# A nanobody against Hippea glutaredoxin

The nanobody covers a glutaredoxin surface made mostly of loops, including a cysteine-bearing segment, with helices at its edges. All structures and effects on binding described here are computed estimates, and none has been measured.

Target: MKSIKELPETKGKYVLMFVSNHCPYCRQMEKLMKQIEKDYLDKGIEFYVLNISSNPEIATKYNIMSTPLTYFMNGKEVVGKEMGAVSKRAVELELEELLKAGEFIKKIKKLFGFGKG

Starting nanobody: QVQLVESGGGLVQAGGSLRLSCGASGTFSKIMANGWYRQASGKQRELVASITSDGITKYADSVKGRFTISRDNAKNTVYLQMNSLKPEDTAVYYCKADIQSPSSLMFYWGQGTQVTVSS

Backbone model:
Amino acid sequence: MKSIKELPETKGKYVLMFVSNHCPYCRQMEKLMKQIEKDYLDKGIEFYVLNISSNPEIATKYNIMSTPLTYFMNGKEVVGKEMGAVSKRAVELELEELLKAGEFIKKIKKLFGFGKG
Amino acid sequence: QVQLVESGGGLVQAGGSLRLSCGASGTFSKIMANGWYRQASGKQRELVASITSDGITKYADSVKGRFTISRDNAKNTVYLQMNSLKPEDTAVYYCKADIQSPSSLMFYWGQGTQVTVSS
């Protein structure tokens, strides 16, 4: 996972987990997410972690009320959200939904003459 | 559920002192950390001081040596002693508690108390 200090400015698919110091469930989820990341390595999903104890202004700016807090993002679209420590299966289901985001529109454009412009 | 109530704010002359208190009430497990934040008019809320359950403190550079955070675990109360107050310390002061839950660390905020430091 890549540690960041501000929300990503990307149009792609990513996972963003907010964590804090003195948070055992955050450490548990960080270990889980590192394992899961390996299974999704070539799926075009970036994995980010943001520690709000080191960046307290971020918690206030985005009204982060608990940790761990995990968002599944497609550009600016929130595809999924998990509060607290959750199972590997819960994360994998969210990632499968994230992989589907925008795919219907891509298929329609390809099928009905996307190459026209 | 958890309620945080600040007290001790008010109007004070520059160079003076105030002591803020924040009491936690309701049904809750363990407070893992407490913090004081402030928000001046037209500015973003900023961390002033924090203290963990095992006593580790942190301070904003602007208040180091002047402000002291402390806790009374028996009363579930956190304090901010503010000495050598400056007009720049004028803000609404909010207390925060980080409380353990079964799967996460939950953040609770008080309503805020106004501190006004006149020159």
């Amino acid at each position: 996972m890549k540690s960041i200090k501000e929300l990503p400015e990307t149009k792609g698919k990513y996972v963003l987990m907010f964590v804090s110091n003195h948070c055992p469930y955050c450490r548990q989820m960080e270990k889980l997410m590192k394992q899961i990341e390996k299974d999704y390595l070539d799926k075009g999903i970036e994995f980010y972690v943001l520690n709000i104890s080191s960046n307290p202004e971020i918690a206030t700016k985005y009204n982060i009320m608990s940790t761990p807090l995990t968002y599944f993002m497609n550009g600016k679209e929130v595809v999924g959200k998990e509060m607290g420590a959750v199972s590997k299966r819960a994360v994998e289901l969210e990632l499968e939904e994230l992989l589907k985001a925008g795919e219907f529109i891509k298929k329609i454009k390809k099928l009905f003459g996307f190459g026209k412009g | 559920q958890v309620q945080l109530v600040e007290s001790g704010g008010g109007l004070v002359q520059a160079g003076g002192s105030l002591r803020l208190s924040c009491g936690a009430s309701g049904t809750f497990s363990k407070i893992m950390a407490n913090g004081w934040y402030r928000q001046a008019s037209g500015k973003q809320r900023e961390l002033v001081a924090s203290i963990t359950s095992d006593g580790i403190t942190k301070y904003a550079d602007s208040v180091k040596g002047r402000f002291t955070i402390s806790r009374d675990n028996a009363k579930n109360t956190v304090y901010l002693q503010m000495n050598s107050l400056k007009p720049e310390d004028t803000a609404v002061y909010y207390c925060k508690a980080d409380i353990q839950s079964p799967s996460s660390l939950m953040f609770y905020w008080g309503q805020g108390t106004q501190v006004t430091v006149s020159s």

Numbering is sequential along each chain, not by an antibody scheme. Initially, the binder's CDR3 supplies most of the interface: Ser103, Leu105 and Phe107 make backbone-to-backbone hydrogen bonds with target Ala85, Thr67 and Met65, respectively. Binder Thr52, in CDR2, rests against target His22. All substitutions are in the binder, and each mutant is built on the best design so far.

## 1. Pro102→Ile + Ser104→Leu + Leu105→Arg

Given these CDR3 substitutions, the mutant is expected to fall far short of the starting design in binding. Pro102 originally hydrogen-bonds through its backbone to target Tyr25, and Leu105 lies against target Cys23. The mutant has no reliable pose, so its contacts are unknown. Placing a charge at a nonpolar contact is one plausible cause.

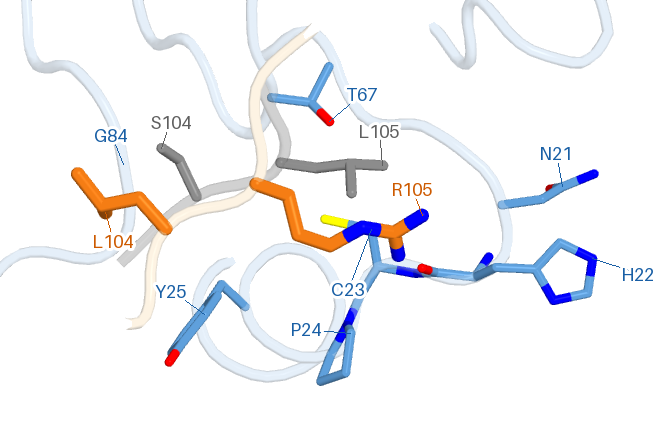
Leu105→Arg and Ser104→Leu, overlaid on the earlier pose near target Cys23, Tyr25 and Gly84, with old side chains gray, new ones orange and target residues blue. Dashes in these pictures mark polar contacts in a single prediction; the description keeps to bonds found in a majority of the models.

## 2. Ser103→Gly + Ser104→Met

Carrying this pair, the nanobody is probably a stronger binder than the starting design. Ser104 only grazes the target, whereas Met104 packs against target Met83 and Gly84, plausibly burying more nonpolar surface. Gly103 gives up packing on target Ala85 but keeps their backbone bond, and bonds to target Tyr25 as Pro102 lets go. Both substitutions carry forward.

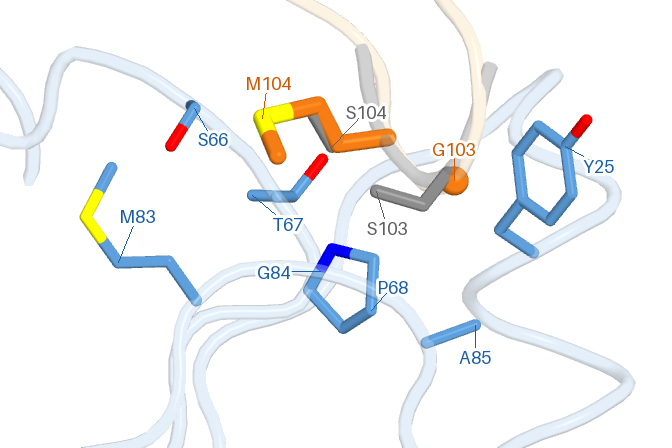
Ser104→Met and Ser103→Gly beside target Tyr25, Met83, Gly84 and Ala85.

## 3. Asp54→Arg + Ser101→Gly + Gly103→Phe

Were the best design so far to take on these substitutions, the predicted result would be a loss of binding. Phe103 packs against target Ala85 but drops glycine's bond to target Tyr25. In CDR2, Arg54 loses aspartate's faint contact with target His22, while position 101 still only brushes Tyr25. The loop may prefer glycine's flexibility at 103.

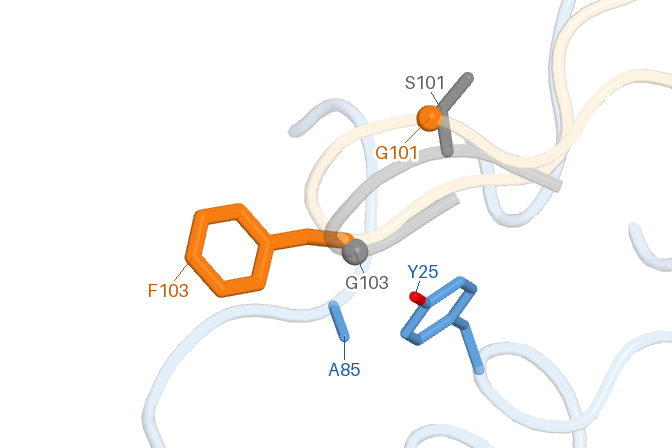
Gly103→Phe and Ser101→Gly with target Tyr25 and Ala85.

## 4. Met104→Thr + Phe107→His

With these substitutions, the mutant is expected to bind less well than the best design so far. Thr104 trades packing on target Met83 and Gly84 for a hydrogen bond to the target Thr67 backbone. His107 keeps most of phenylalanine's contacts and adds bonds to target Ser20 and Thr67, while several framework contacts lapse. The new bonds may not repay the cost of taking polar groups out of water.

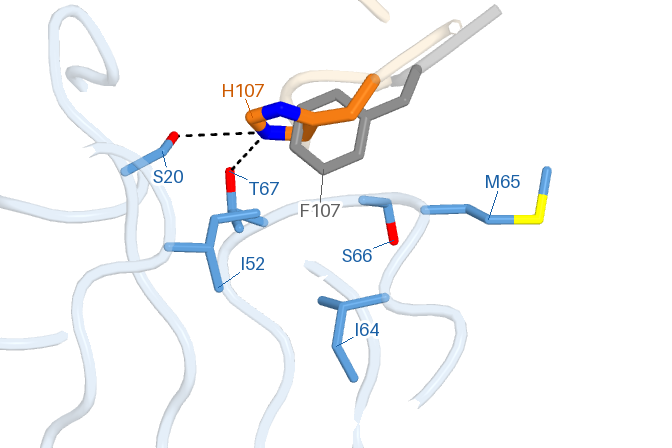
Phe107→His among target Ser20, Ile52, Met65 and Thr67.

## 5. Lys58→Glu + Ser101→Gly

This pair probably makes a stronger binder than the best design so far. In CDR2, position 58 moves from grazing target Ser53 to grazing target His22, and Gly101 stays marginal. Framework Tyr37 and Gln44 now meet target Pro56 and Glu57, while Arg45 and Leu47 lose their packing and Gly103 its bond to target Tyr25. These contacts do not clearly explain the gain. Both substitutions are kept.

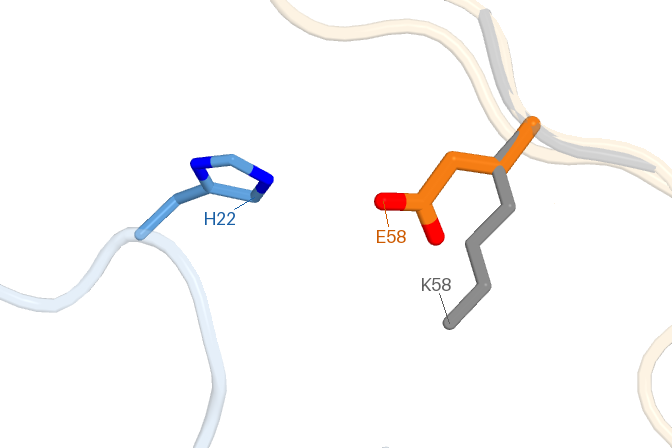
Lys58→Glu near target His22, with the old binder overlaid on the new pose.

## 6. Glu58→Gly + Gly103→Asp + Leu105→Phe

Adding these to the best design so far would bring a large predicted loss of binding. Phe105 extends leucine's packing on target Cys23 and Tyr25 to His22 and Pro24, and Asp103 leans on target Ala85. Gly58 has no lasting contact. More packing evidently guarantees nothing; a charge beside nonpolar Ala85 may be the problem, but it is not isolated.

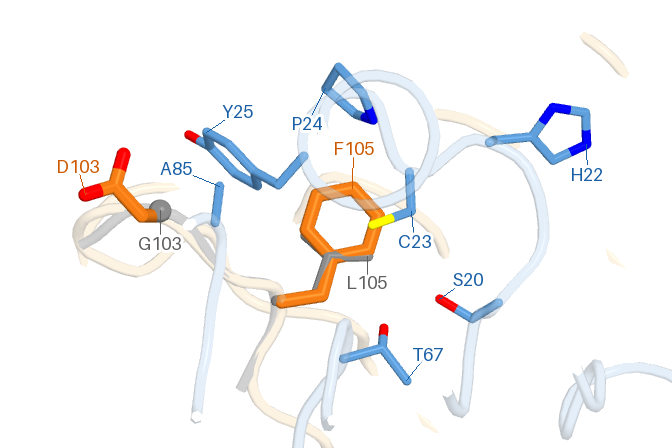
Leu105→Phe and Gly103→Asp near target Cys23, Pro24, Tyr25 and Ala85.

## 7. Gly101→Thr + Met104→Ser

Given this pair, the mutant is expected to trail the best design so far in binding. Thr101, like glycine, hardly reaches target Tyr25. Ser104 is too short to reproduce methionine's packing on target Met83 and Gly84, which likely accounts for the decline, even though Gly103 regains its bond to Tyr25.

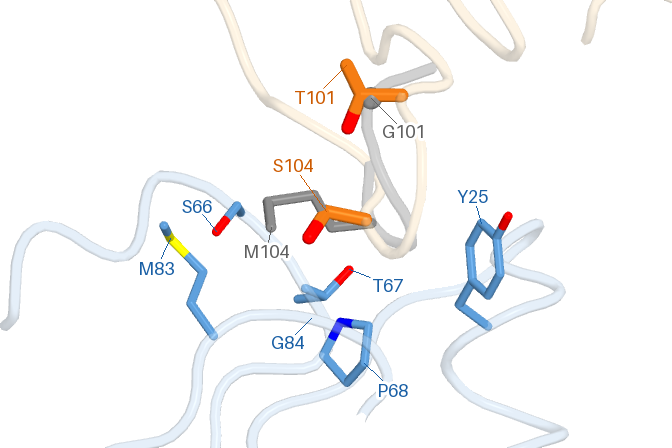
Met104→Ser and Gly101→Thr with target Tyr25, Met83 and Gly84.

## 8. Gly101→Met + Leu105→Glu

Carrying these substitutions, the nanobody is probably a much weaker binder than the best design so far. Met101 adds no firm contact. Glu105 retains the backbone bond to target Thr67 and the contact with Cys23, but loses leucine's packing on Tyr25. A partly buried carboxylate is likely costly here.

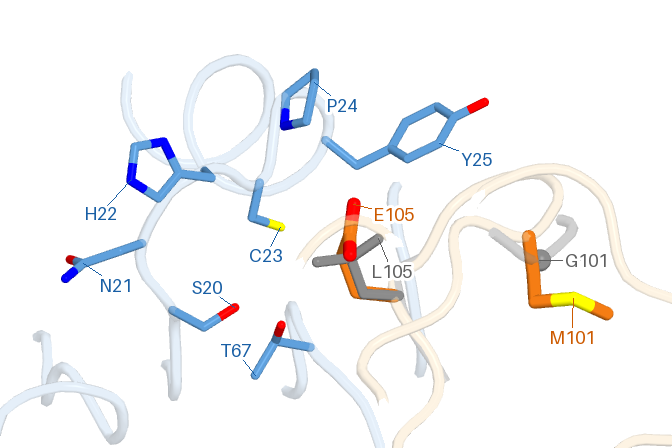
Leu105→Glu and Gly101→Met near target Cys23, Tyr25 and Thr67.

## 9. Gly101→Ala + Leu105→Ile

Were the best design so far to adopt this pair, predicted binding would be about unchanged. Ile105 reproduces leucine's packing on target Cys23 and Tyr25 and its backbone bond to Thr67, and Ala101 remains peripheral. The site seems to accept another hydrocarbon of the same size. Neither substitution is kept.

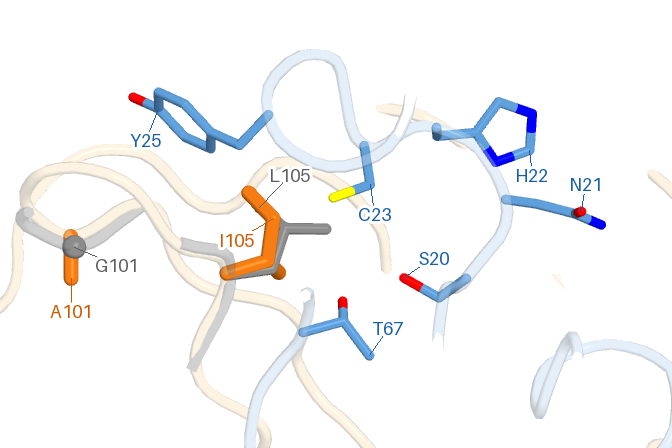
Leu105→Ile and Gly101→Ala near target Cys23, Tyr25 and Thr67.

## 10. Thr52→Val + Gly103→Val + Leu105→Thr

With these three, the mutant is expected to fall short of the best design so far in binding. Val52 preserves the contact with target His22, and Val103 adds packing on target Ala85. Thr105, smaller and more polar than leucine, keeps target Cys23 but loses Tyr25. That loss, or a stiffer backbone at 103, could explain the result.

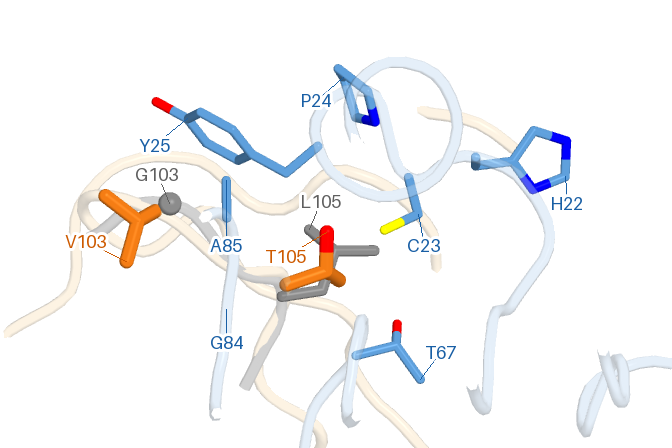
Leu105→Thr and Gly103→Val near target Cys23, Tyr25 and Ala85.

## 11. Leu105→Asp + Phe107→Ala

This pair probably leaves a far weaker binder than the best design so far. It removes both the leucine against target Cys23 and Tyr25 and the ring against target Ile52, Met65, Ser66 and Thr67. No dependable pose emerges, presumably because a short acid and a methyl group cannot replace that nonpolar surface.

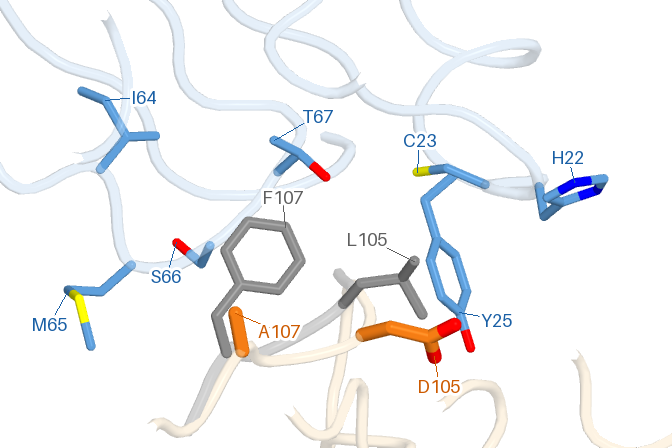
Phe107→Ala and Leu105→Asp, overlaid on the earlier pose near target Cys23, Tyr25, Met65 and Thr67.

## 12. Gly103→Phe + Met104→Ser

Introducing these into the best design so far would mean a predicted loss of binding. Phe103 keeps the backbone bond to target Ala85 without adding any packing, and Ser104 again gives up the hold on target Met83 and Gly84. A new backbone bond from Gly101 to target Tyr25 apparently does not compensate.

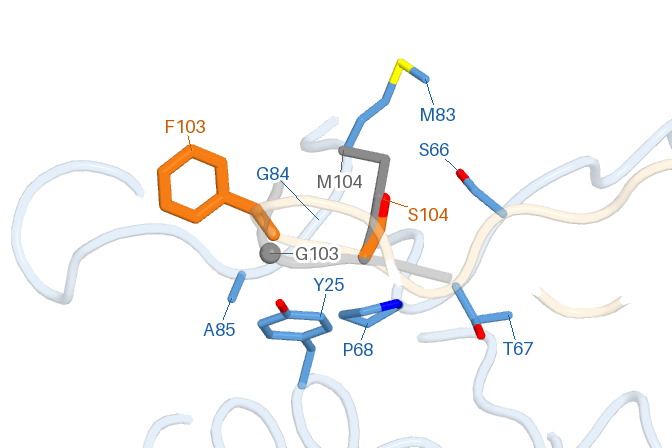
Met104→Ser and Gly103→Phe beside target Met83, Gly84 and Ala85.

## 13. Gly101→Leu + Leu105→Lys

Given these substitutions, the mutant is expected to bind far less well than the best design so far. Lys105 hydrogen-bonds to target Ser20 and the backbones of Asn21 and His22, but loses packing on Tyr25, which Leu101 only skims. As with mutants carrying Arg, Glu or Asp at 105, burying a charge seems a poor trade, even with hydrogen-bond partners available.

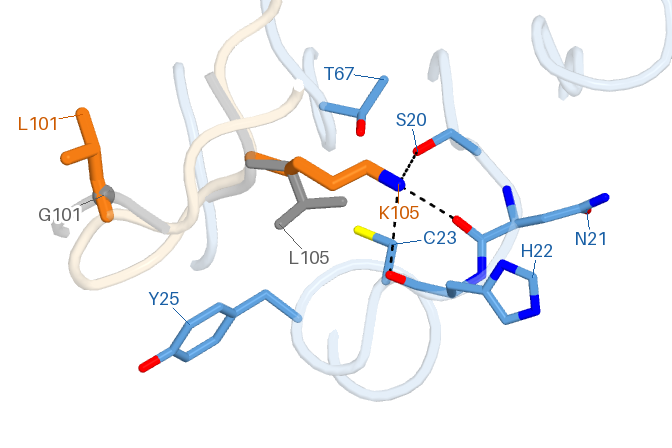
Leu105→Lys and Gly101→Leu near target Ser20, Asn21, His22 and Tyr25.

## 14. Ala33→Val + Gln100→Glu + Phe107→Leu

Carrying these three, the nanobody is probably a much stronger binder than the best design so far. In CDR3, Glu100 keeps glutamine's hydrogen bond to target Tyr25 and now also packs against it. In CDR1, Val33 just reaches target Asn21 and His22, where alanine had no steady contact. Leu107 retains target Met65 and Ser66 but releases Ile52 and Thr67.

The smaller side chain at 107 may let the loop seat better, and a carboxylate may be a better partner for the tyrosine, but no substitution can be credited alone. All three carry forward.

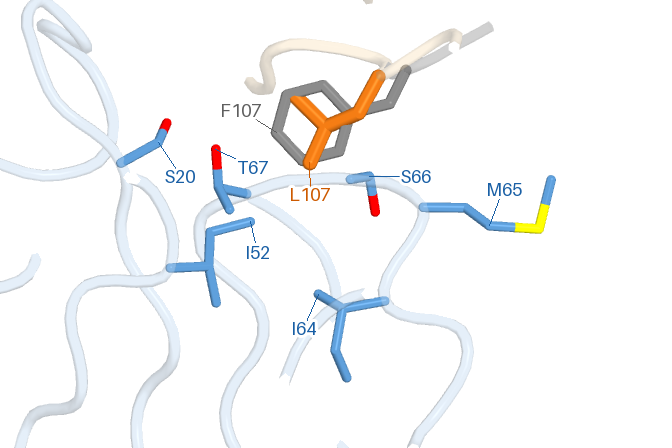
Phe107→Leu among target Ile52, Met65, Ser66 and Thr67.

## 15. Val33→Leu + Met106→Thr

Were the best design so far to take on this pair, predicted binding would weaken. Leu33 turns valine's light touch on target His22 into packing, and Thr106, like methionine, only grazes target Met65 and Ser66. Binder Met104 loses its contact with Ser66. These small shifts offer no clear explanation.

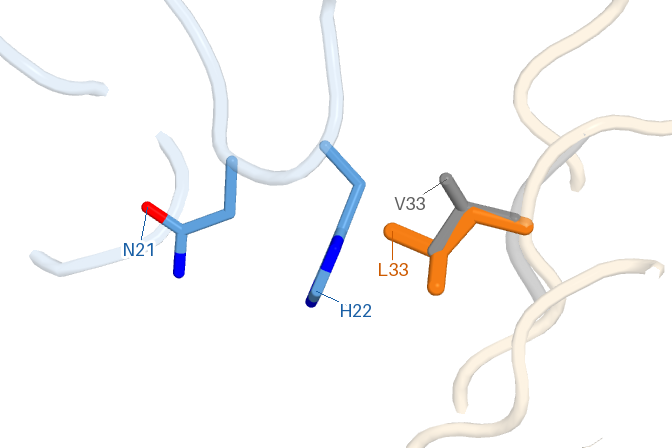
Val33→Leu beside target Asn21 and His22.

## 16. Glu58→Tyr + Leu105→Tyr

With these substitutions, the mutant is expected to roughly equal the best design so far in binding. Glu58 by now packs against and hydrogen-bonds to target His22, and Tyr58 loses both interactions. Tyr105 keeps leucine's contacts, adds target Pro24 and bonds to the His22 backbone. Gain and loss may cancel, and a ring at 105 appears tolerable. Neither substitution is kept.

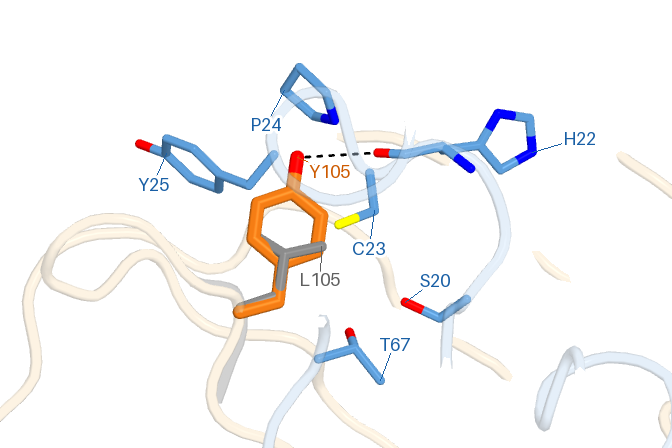
Leu105→Tyr near target His22, Cys23, Pro24 and Tyr25.

## 17. Gly103→Arg + Met104→Leu + Leu105→Thr

This combination probably gives a weaker binder than the best design so far. Arg103 packs against target Tyr25 and Ala85, but Leu104 no longer reaches target Met83, and Thr105 keeps only its backbone bond to target Thr67. Binder Glu100 also loses Tyr25, and Glu58 its bond to target His22. Thinner packing at the loop's center plausibly loosens the surrounding contacts.

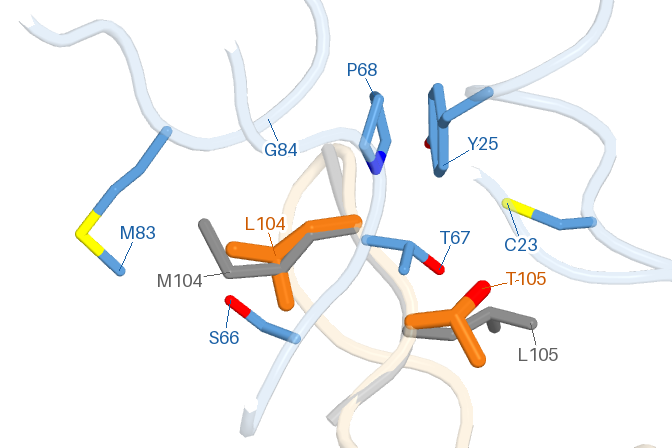
Met104→Leu and Leu105→Thr near target Cys23, Tyr25, Thr67 and Met83.

## The final design and what the target wants

Mutant 14 is the best overall, with a confidently modelled interface and predicted binding far above the start. It carries Ala33→Val + Lys58→Glu + Gln100→Glu + Ser101→Gly + Ser103→Gly + Ser104→Met + Phe107→Leu.

Final nanobody: QVQLVESGGGLVQAGGSLRLSCGASGTFSKIMVNGWYRQASGKQRELVASITSDGITEYADSVKGRFTISRDNAKNTVYLQMNSLKPEDTAVYYCKADIEGPGMLMLYWGQGTQVTVSS

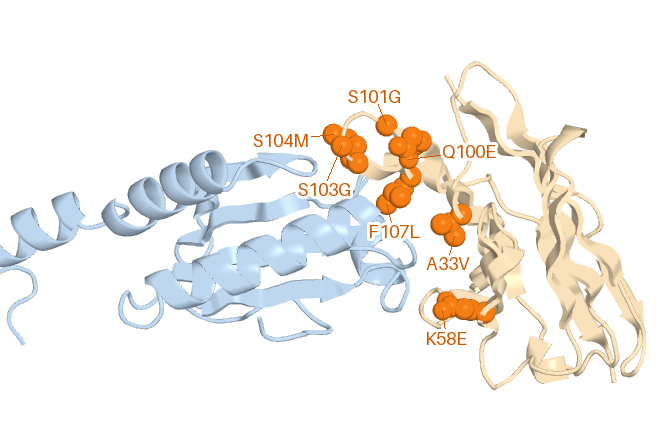
The final complex, with the target pale blue, the binder pale orange and side chains that differ from the start as orange spheres.

The predictions favor a CDR3 whose backbone bonds to target Ala85, Thr67 and Met65 through binder positions 103, 105 and 107. On that frame they favor glycine at 103, methionine at 104 to reach target Met83 and Gly84, leucine or isoleucine at 105 against target Cys23 and Tyr25, and leucine at 107 against target Met65 and Ser66. Tyrosine may also serve at 105.

Around this core, the favored design pairs binder Glu100 with target Tyr25, and binder Thr52 and Glu58 with target His22, with Val33 nearby. Framework Tyr37, Gln44 and Arg45 cover target Pro56 and Glu57.

The predictions argue most strongly against a charge at 105, and also against short polar side chains at 104 or 105 and bulk at 103. Because substitutions come in groups, these preferences are inferences. Extra hydrogen bonds or contacts alone are a poor guide, especially when they displace nonpolar packing.